# Nanobody variants against the UPF0434 protein GX714_00195

The surface this nanobody covered on the bacterial UPF0434 protein GX714_00195 had three parts: a short, largely hydrophobic helix near the N terminus, a loop carrying two lysines, and a greasy loop further along the chain.

Target sequence: MLNEELLAILACPACKSKVELVADRWLVCQNAECRRKYPIRDEIPIMLVEEGTKYIDVSPEDIAGMEP

Starting nanobody: QLQLVESGGGLVQAGGSLRLSCTASGSTDTSGWFRQGPGKEREFVASIQDGGISTYYVDSVKGRFTISRDNAKNTLYLQMNSLKSEDTAVYYCAAMAQIRGIPSVHWGKGTRVTVSS

A model of the two together, with the target as the first chain:
């Protein structure tokens, strides 16, 4: 389970900016220049730059409906 | 394994200042301070991200506390000024580390800060 304490200090592995939890399934980088999103699979966030790069062009609205 | 060693807690009069330190055994992406007051849940106090550039604070400490980091020493600081009795708590250093893309939070054992009137 991803808790508030972990969420408060998580950082994007690419740009080190803060991430936001979206739809309980995605961690969205808050840096508009970065735009990476990281899936949470089986309650484990997958915070790899290569994984996040796959979703750069998916909007935050669209990512919320996607399967992580 | 990442280890965190805290120091700097103690007894201080209201209005006084105290500086907490936390030395990490390795590199971290983000680190921060949490605190747990008597009979309360542990709460976020401050964090520092972007290699020491971006800082975040809970509203109750803004303008009084300053988080900073010496990356060469892997040391996190919390400068606490204008202390109030409600700042009395055990203060915990926390750091985020990743292994193969899986993040985990590592905690220090805590250091007690008591603010007397």
């Amino acid at each position: 389970m991803l808790n508030e304490e972990l969420l408060a200090i998580l950082a994007c592995p690419a740009c080190k900016s803060k991430v936001e939890l979206v739809a309980d399934r995605w961690l969205v980088c808050q840096n508009a220049e970065c735009r990476r999103k990281y899936p949470i699979r089986d309650e484990i966030p997958i915070m790899l730059v290569e994984e996040g790069t796959k979703y750069i062009d998916v909007s935050p609205e669209d990512i919320a409906g996607m399967e992580p | 394994q990442l280890q965190l060693v805290e120091s700097g807690g103690g007894l201080v009069q209201a209005g006084g200042s105290l500086r907490l330190s936390c030395t990490a055994s390795g590199s971290t992406d983000t680190s921060g301070w949490f605190r747990q007051g008597p009979g309360k849940e542990r709460e976020f106090v401050a964090s520092i991200q972007d290699g020491g550039i971006s800082t975040y604070y809970v509203d109750s400490v803004k303008g009084r506390f300053t988080i900073s980091r010496d990356n060469a020493k892997n040391t996190l600081y919390l400068q606490m000024n204008s202390l109030k009795s409600e700042d009395t708590a055990v203060y915990y250093c926390a750091a985020m580390a990743q292994i193969r893309g899986i993040p985990s939070v590592h905690w220090g054992k805590g250091t007690r800060v008591t603010v007397s009137s």

Residues are numbered sequentially along each chain, not by an antibody scheme. At the start, the binder's T30, F34, F44, M96, V105 and W107 lay against the helix, and its R42 formed a salt bridge with target E5. Binder D29, Q49, D50 and Y56 met the lysine loop, while binder residues 101 to 103 ran along the greasy loop.

Each candidate was built on the best design so far, called the template. All structures and binding effects here were predicted by computation, and none was measured.

Candidate 1. Next to the template, the variant with V to L at position 105 was predicted to bind better. Valine had rested on target L6 and I9, and leucine also reached target E5. The longer side chain probably covered the helix more fully, although binder T30 lost a hydrogen bond and F34 a packing contact, both with target I9. The mutation was kept.

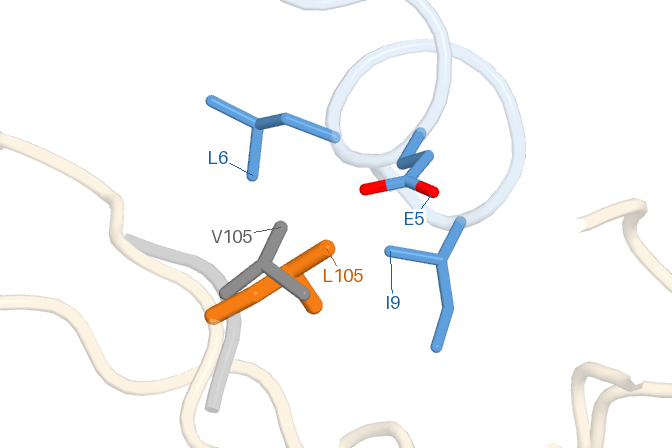
V to L at position 105 beside target E5, L6 and I9, with the old side chain gray, the new one orange and target residues blue. The close-ups each come from a single predicted structure, whose polar contacts are dashed; a bond that most other predictions lack is treated as absent in the text.

Candidate 2. M to V at position 96 was expected to strengthen the complex. Methionine had packed against target L10, whereas valine met both L6 and L10. Binder Q49 also picked up target A11, while binder L105 let go of target I9. A compact, branched side chain may have suited this hydrophobic patch better than a long, flexible one. This became the template.

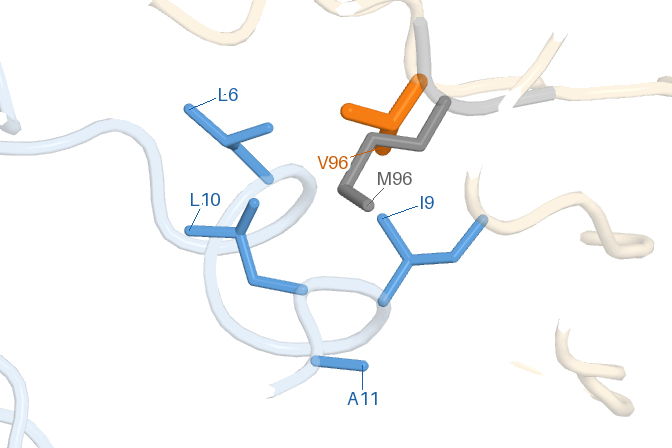
M to V at position 96, with target L6, I9, L10 and A11.

Candidate 3. As far as predicted binding went, I to W at position 102 was detrimental. Both side chains leaned on target I44, so the large ring added bulk without finding another partner, and perhaps fitted less comfortably. Isoleucine stayed.

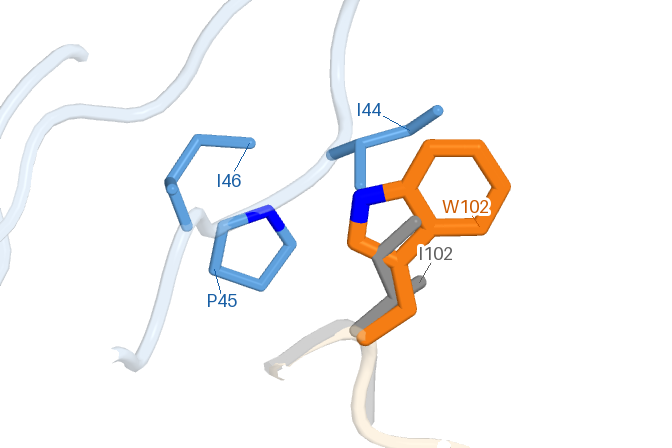
I to W at position 102, with target I44, P45 and I46.

Candidate 4. S to T at position 54 was worth a look, because it hardly moved modelled binding. Either residue only grazed target K16, which may explain why an extra methyl group mattered little. Binder F34 gained contact with target I9, but the template stood.

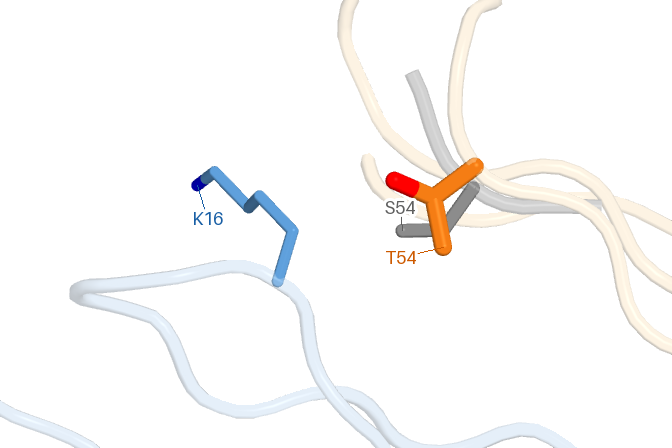
S to T at position 54, with target K16.

Candidate 5. Compared with the template, the variant with R to N at position 100 was predicted to bind about equally well. Both residues just brushed target L48, suggesting that the interface made little use of arginine's length or charge. The mutation was not kept.

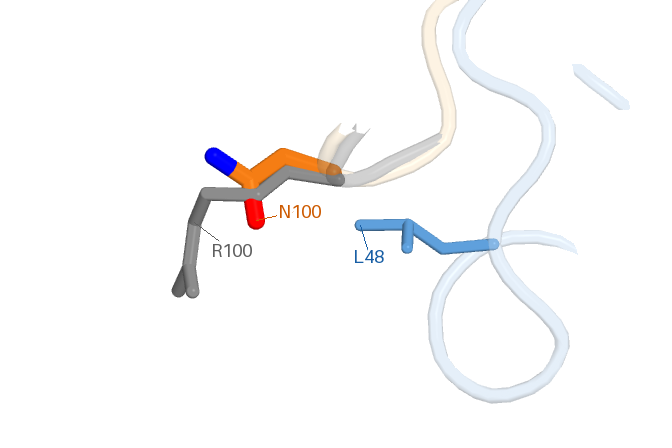
R to N at position 100, with target L48.

Candidate 6. S to M at position 31 was expected to leave the complex about as strong as before. Methionine, like serine, only skimmed target I9. A salt bridge appeared between binder D50 and target K16 without evident benefit, and the template was unchanged.

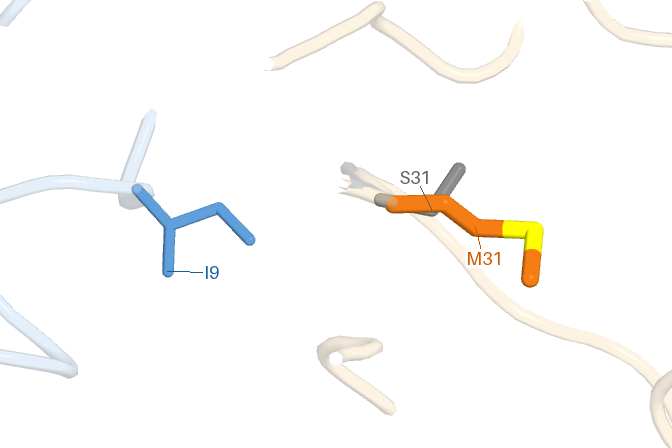
S to M at position 31, with target I9.

Candidate 7. For computed binding, G to F at position 101 was severely detrimental. Glycine had made a backbone-to-backbone hydrogen bond with target M47. Phenylalanine lost it and lay against target L48, and binder P103 also came away from target M47, although binder L105 regained target I9. A side chain here probably disturbed the close approach of the two backbones. Glycine stayed.

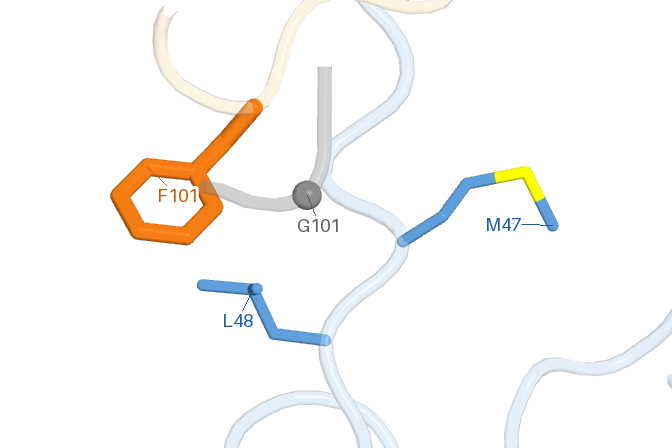
G to F at position 101, with target M47 and L48.

Candidate 8. Q to L at position 98 deserved a look, because it improved predicted binding. Glutamine had lightly touched target M47, and leucine lightly touched both M47 and P13, while binder F34 gained packing against target I9. A nonpolar residue plausibly suited these nonpolar neighbours, though such faint contacts offered only a partial explanation. The mutation was carried forward.

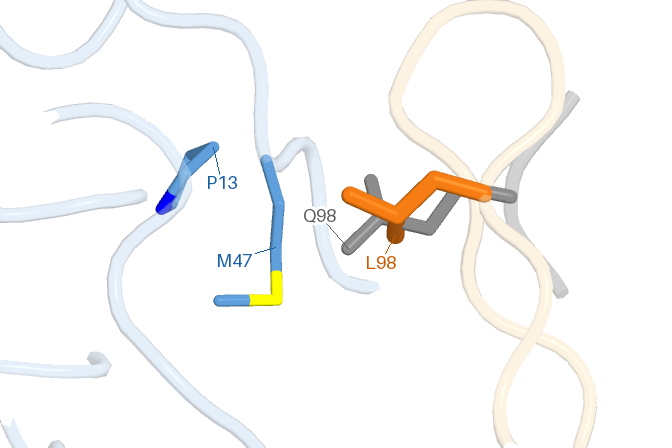
Q to L at position 98, with target P13 and M47.

Candidate 9. Next to the template, the variant with S to R at position 47, Y to L at position 56 and A to H at position 94 was predicted to bind far worse. The serine and alanine had sat at the fringe of target I9, and the tyrosine had lain against target K18. The variant could not be placed reliably, so its contacts were unknown. Crowding near the helix and loss of the ring were both possible causes. None of the mutations was kept.

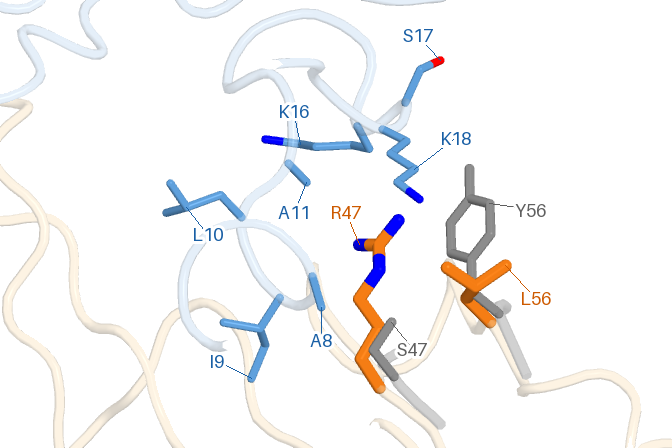
S to R at position 47 and Y to L at position 56, with target residues including I9 and K18.

Candidate 10. T to I at position 30 was expected to leave binding essentially unchanged. Threonine had packed against target I9, whereas isoleucine found no consistent partner, and binder F34 lost contact with target A8. These losses apparently cost little. The template stayed as it was.

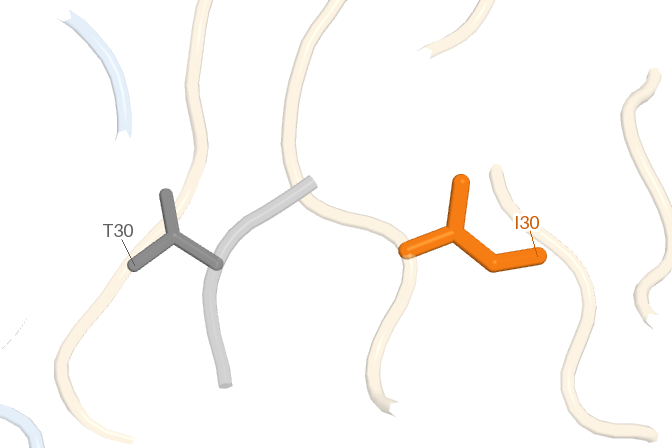
T to I at position 30, with the old binder laid onto the new pose and no target residue close enough to draw.

Candidate 11. In terms of modelled binding, T to N at position 30, S to L at position 54 and L to R at position 105 were together detrimental. Asparagine traded packing against target I9 for a hydrogen bond to its backbone, and the new leucine only grazed target K16 and S17. Arginine kept target L6 and hydrogen-bonded to N3, but no longer covered E5. Binder V96 and P103 both lost target L6, hinting that a charged group had unsettled this hydrophobic cluster, though no mutation was isolated. All three were dropped.

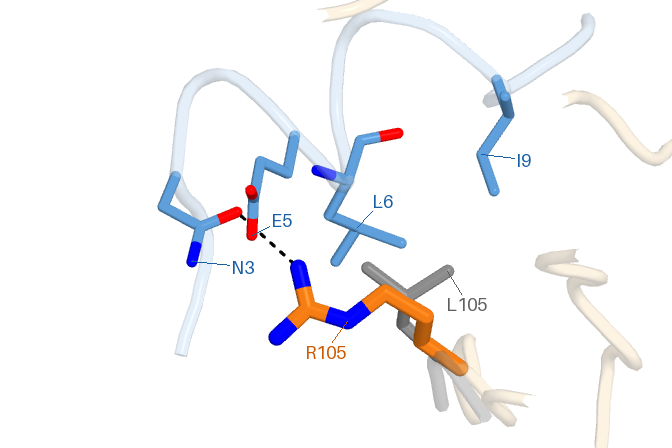
L to R at position 105, with target N3, E5, L6 and I9.

Candidate 12. V to I at position 96 merited a look, because it left predicted binding about level. Valine touched target L6 in this comparison, and isoleucine added I9 and L10. Binder T30, F44 and S47 also gained contacts with target I9. The contacts did not explain why this fuller interface brought no advantage. Valine stayed.

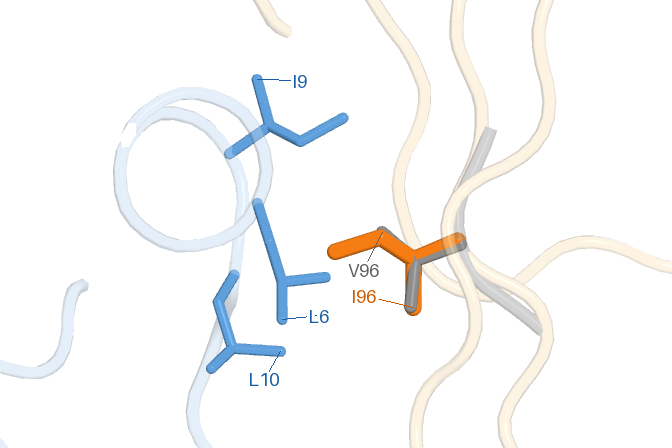
V to I at position 96, with target L6, I9 and L10.

Candidate 13. Against the template, the variant with S to L at position 47, Y to L at position 56 and L to W at position 105 was computed to bind far worse. The original residues had respectively skimmed target I9, rested on K18 and covered E5 and L6. No dependable arrangement of the new complex emerged, so excess bulk at the helix and the missing tyrosine remained only suspects. The template stood.

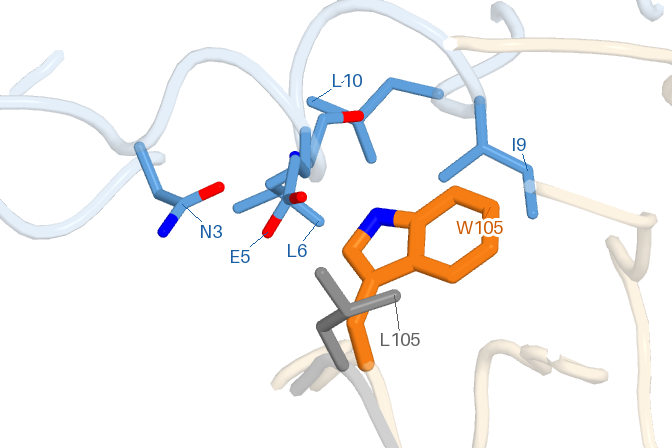
L to W at position 105, with the variant laid onto the earlier design's pose beside target N3, E5, L6, I9 and L10.

Candidate 14. T to L at position 30, Y to L at position 56 and G to I at position 101 were expected to weaken the complex greatly. These positions had engaged target I9, K18 and the backbone of M47, but the variant's placement was too uncertain to read contacts from. Replacing the glycine had already been costly in candidate 7, making it a plausible contributor. The set was discarded.

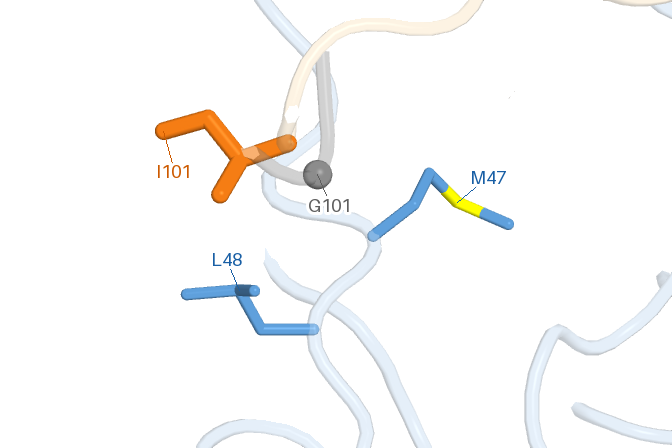
G to I at position 101, with target M47 and L48.

Candidate 15. As far as predicted binding went, T to I at position 30, S to M at position 31 and A to T at position 97 were jointly beneficial. Position 30 extended its packing from target I9 to L10 as well, position 31 still just brushed target I9, and position 97 had no lasting contact before or after. Binder Y56 gained a hydrogen bond to the backbone of target K16 and packing against S17, while binder V96 and P103 lost target L6 and M47, respectively. The first two mutations had each been neutral alone, so the gain may have come from the third or from the combination. All three entered the template.

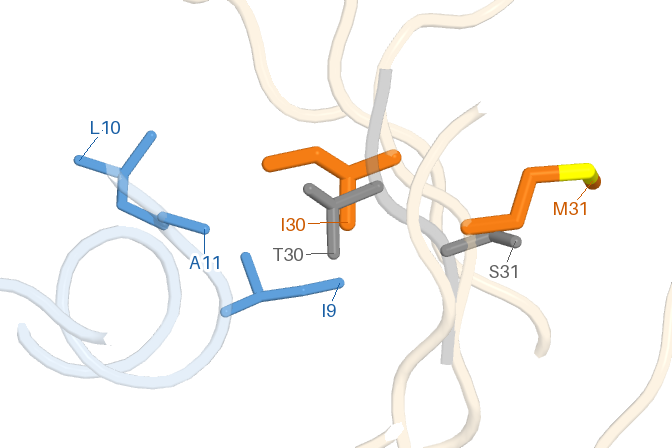
T to I at position 30 and S to M at position 31, with target I9, L10 and A11.

Candidate 16. S to I at position 54, Y to R at position 56 and R to F at position 100 were worth a look, because together they scarcely shifted modelled binding. Isoleucine settled against target K16, which serine had only grazed, and position 100 stayed at the edge of target L48. At position 56, arginine hydrogen-bonded to the backbone of target A8 instead of K16 and lost S17. It still lay against target K18, bringing two positive charges close. Gains and penalties may have cancelled, and the set was not kept.

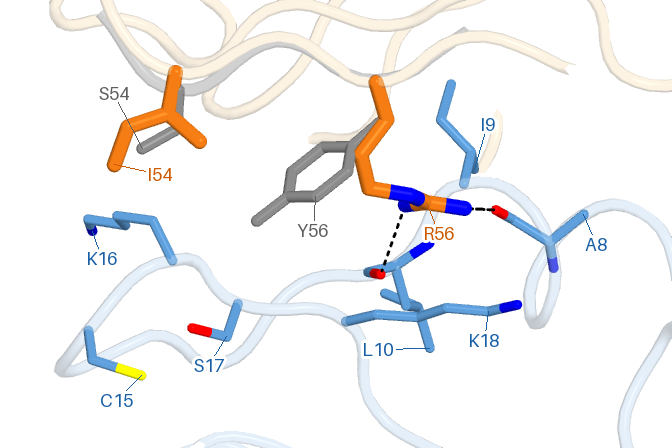
Y to R at position 56 and S to I at position 54, with target residues including A8, K16, S17 and K18.

Candidate 17. Next to the template, the variant with Q to M at position 49 was predicted to bind about as well. Methionine kept glutamine's contact with target K16 and added A11, suggesting that the site accepted either a polar or a nonpolar chain of this length. Glutamine stayed.

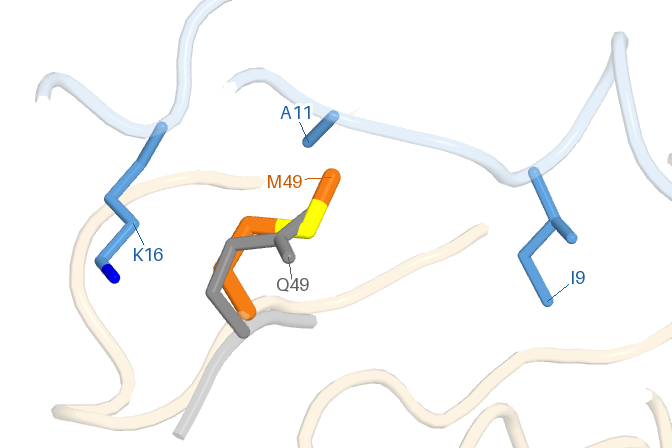
Q to M at position 49, with target I9, A11 and K16.

Candidate 18. G to W at position 101 was expected to weaken the complex. Tryptophan preserved the backbone hydrogen bond with target M47 and added packing against I46, M47 and L48, so the contacts alone did not explain the result. Glycine can adopt backbone shapes that strain other residues, and this loop may have needed that freedom. The mutation was dropped.

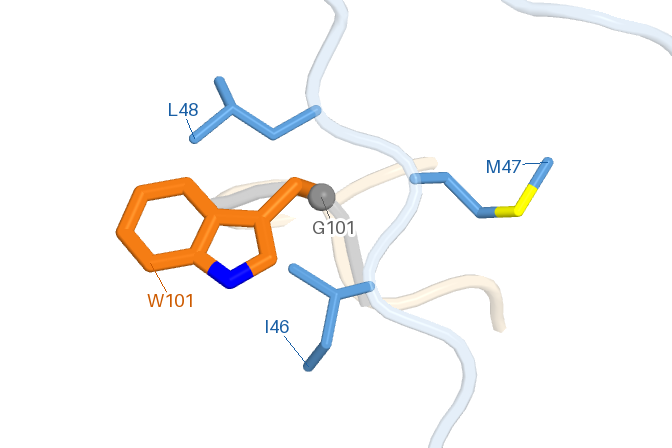
G to W at position 101, with target I46, M47 and L48.

The best design overall was candidate 15, which differed from the start by carrying I30, M31, V96, T97, L98 and L105. It was predicted to bind far better than the starting nanobody, and its interface was modelled with confidence.

Final sequence: QLQLVESGGGLVQAGGSLRLSCTASGSTDIMGWFRQGPGKEREFVASIQDGGISTYYVDSVKGRFTISRDNAKNTLYLQMNSLKSEDTAVYYCAAVTLIRGIPSLHWGKGTRVTVSS

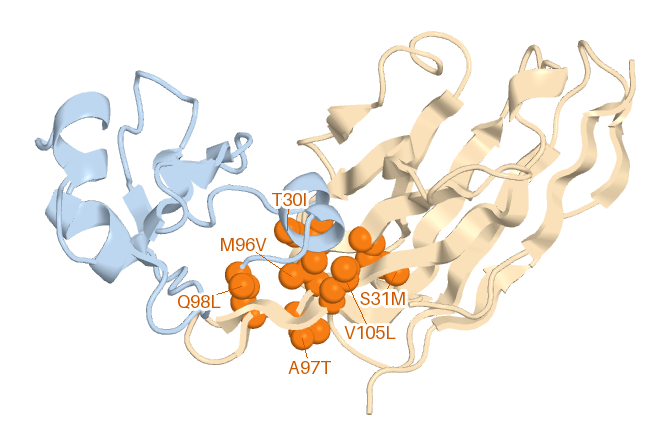
The whole final complex, with the target pale blue, the binder pale orange and the side chains that differ from the start as orange spheres.

Taken together, the predictions favored hydrophobic cover for the target's helix and neighbouring L10. Binder I30, F34, F44, V96, P103, L105 and W107 supplied it, with R42 pairing with target E5. Leucine was preferred to valine at position 105, and valine or isoleucine suited position 96. Along the greasy loop, the predictions favored leucine at binder position 98, isoleucine over tryptophan at 102, and especially glycine at 101, bonded to the backbone of target M47. At the lysine loop, binder Y56 offered both packing and a hydrogen bond, while position 49 accepted glutamine or methionine. Binder positions 54 and 100 appeared permissive.

The predictions argued most directly against aromatic bulk at binder positions 101 and 102. They also disfavored combinations containing leucine at 56, large residues at 47 or 94, or arginine or tryptophan at 105, although none of those mutations was tested alone.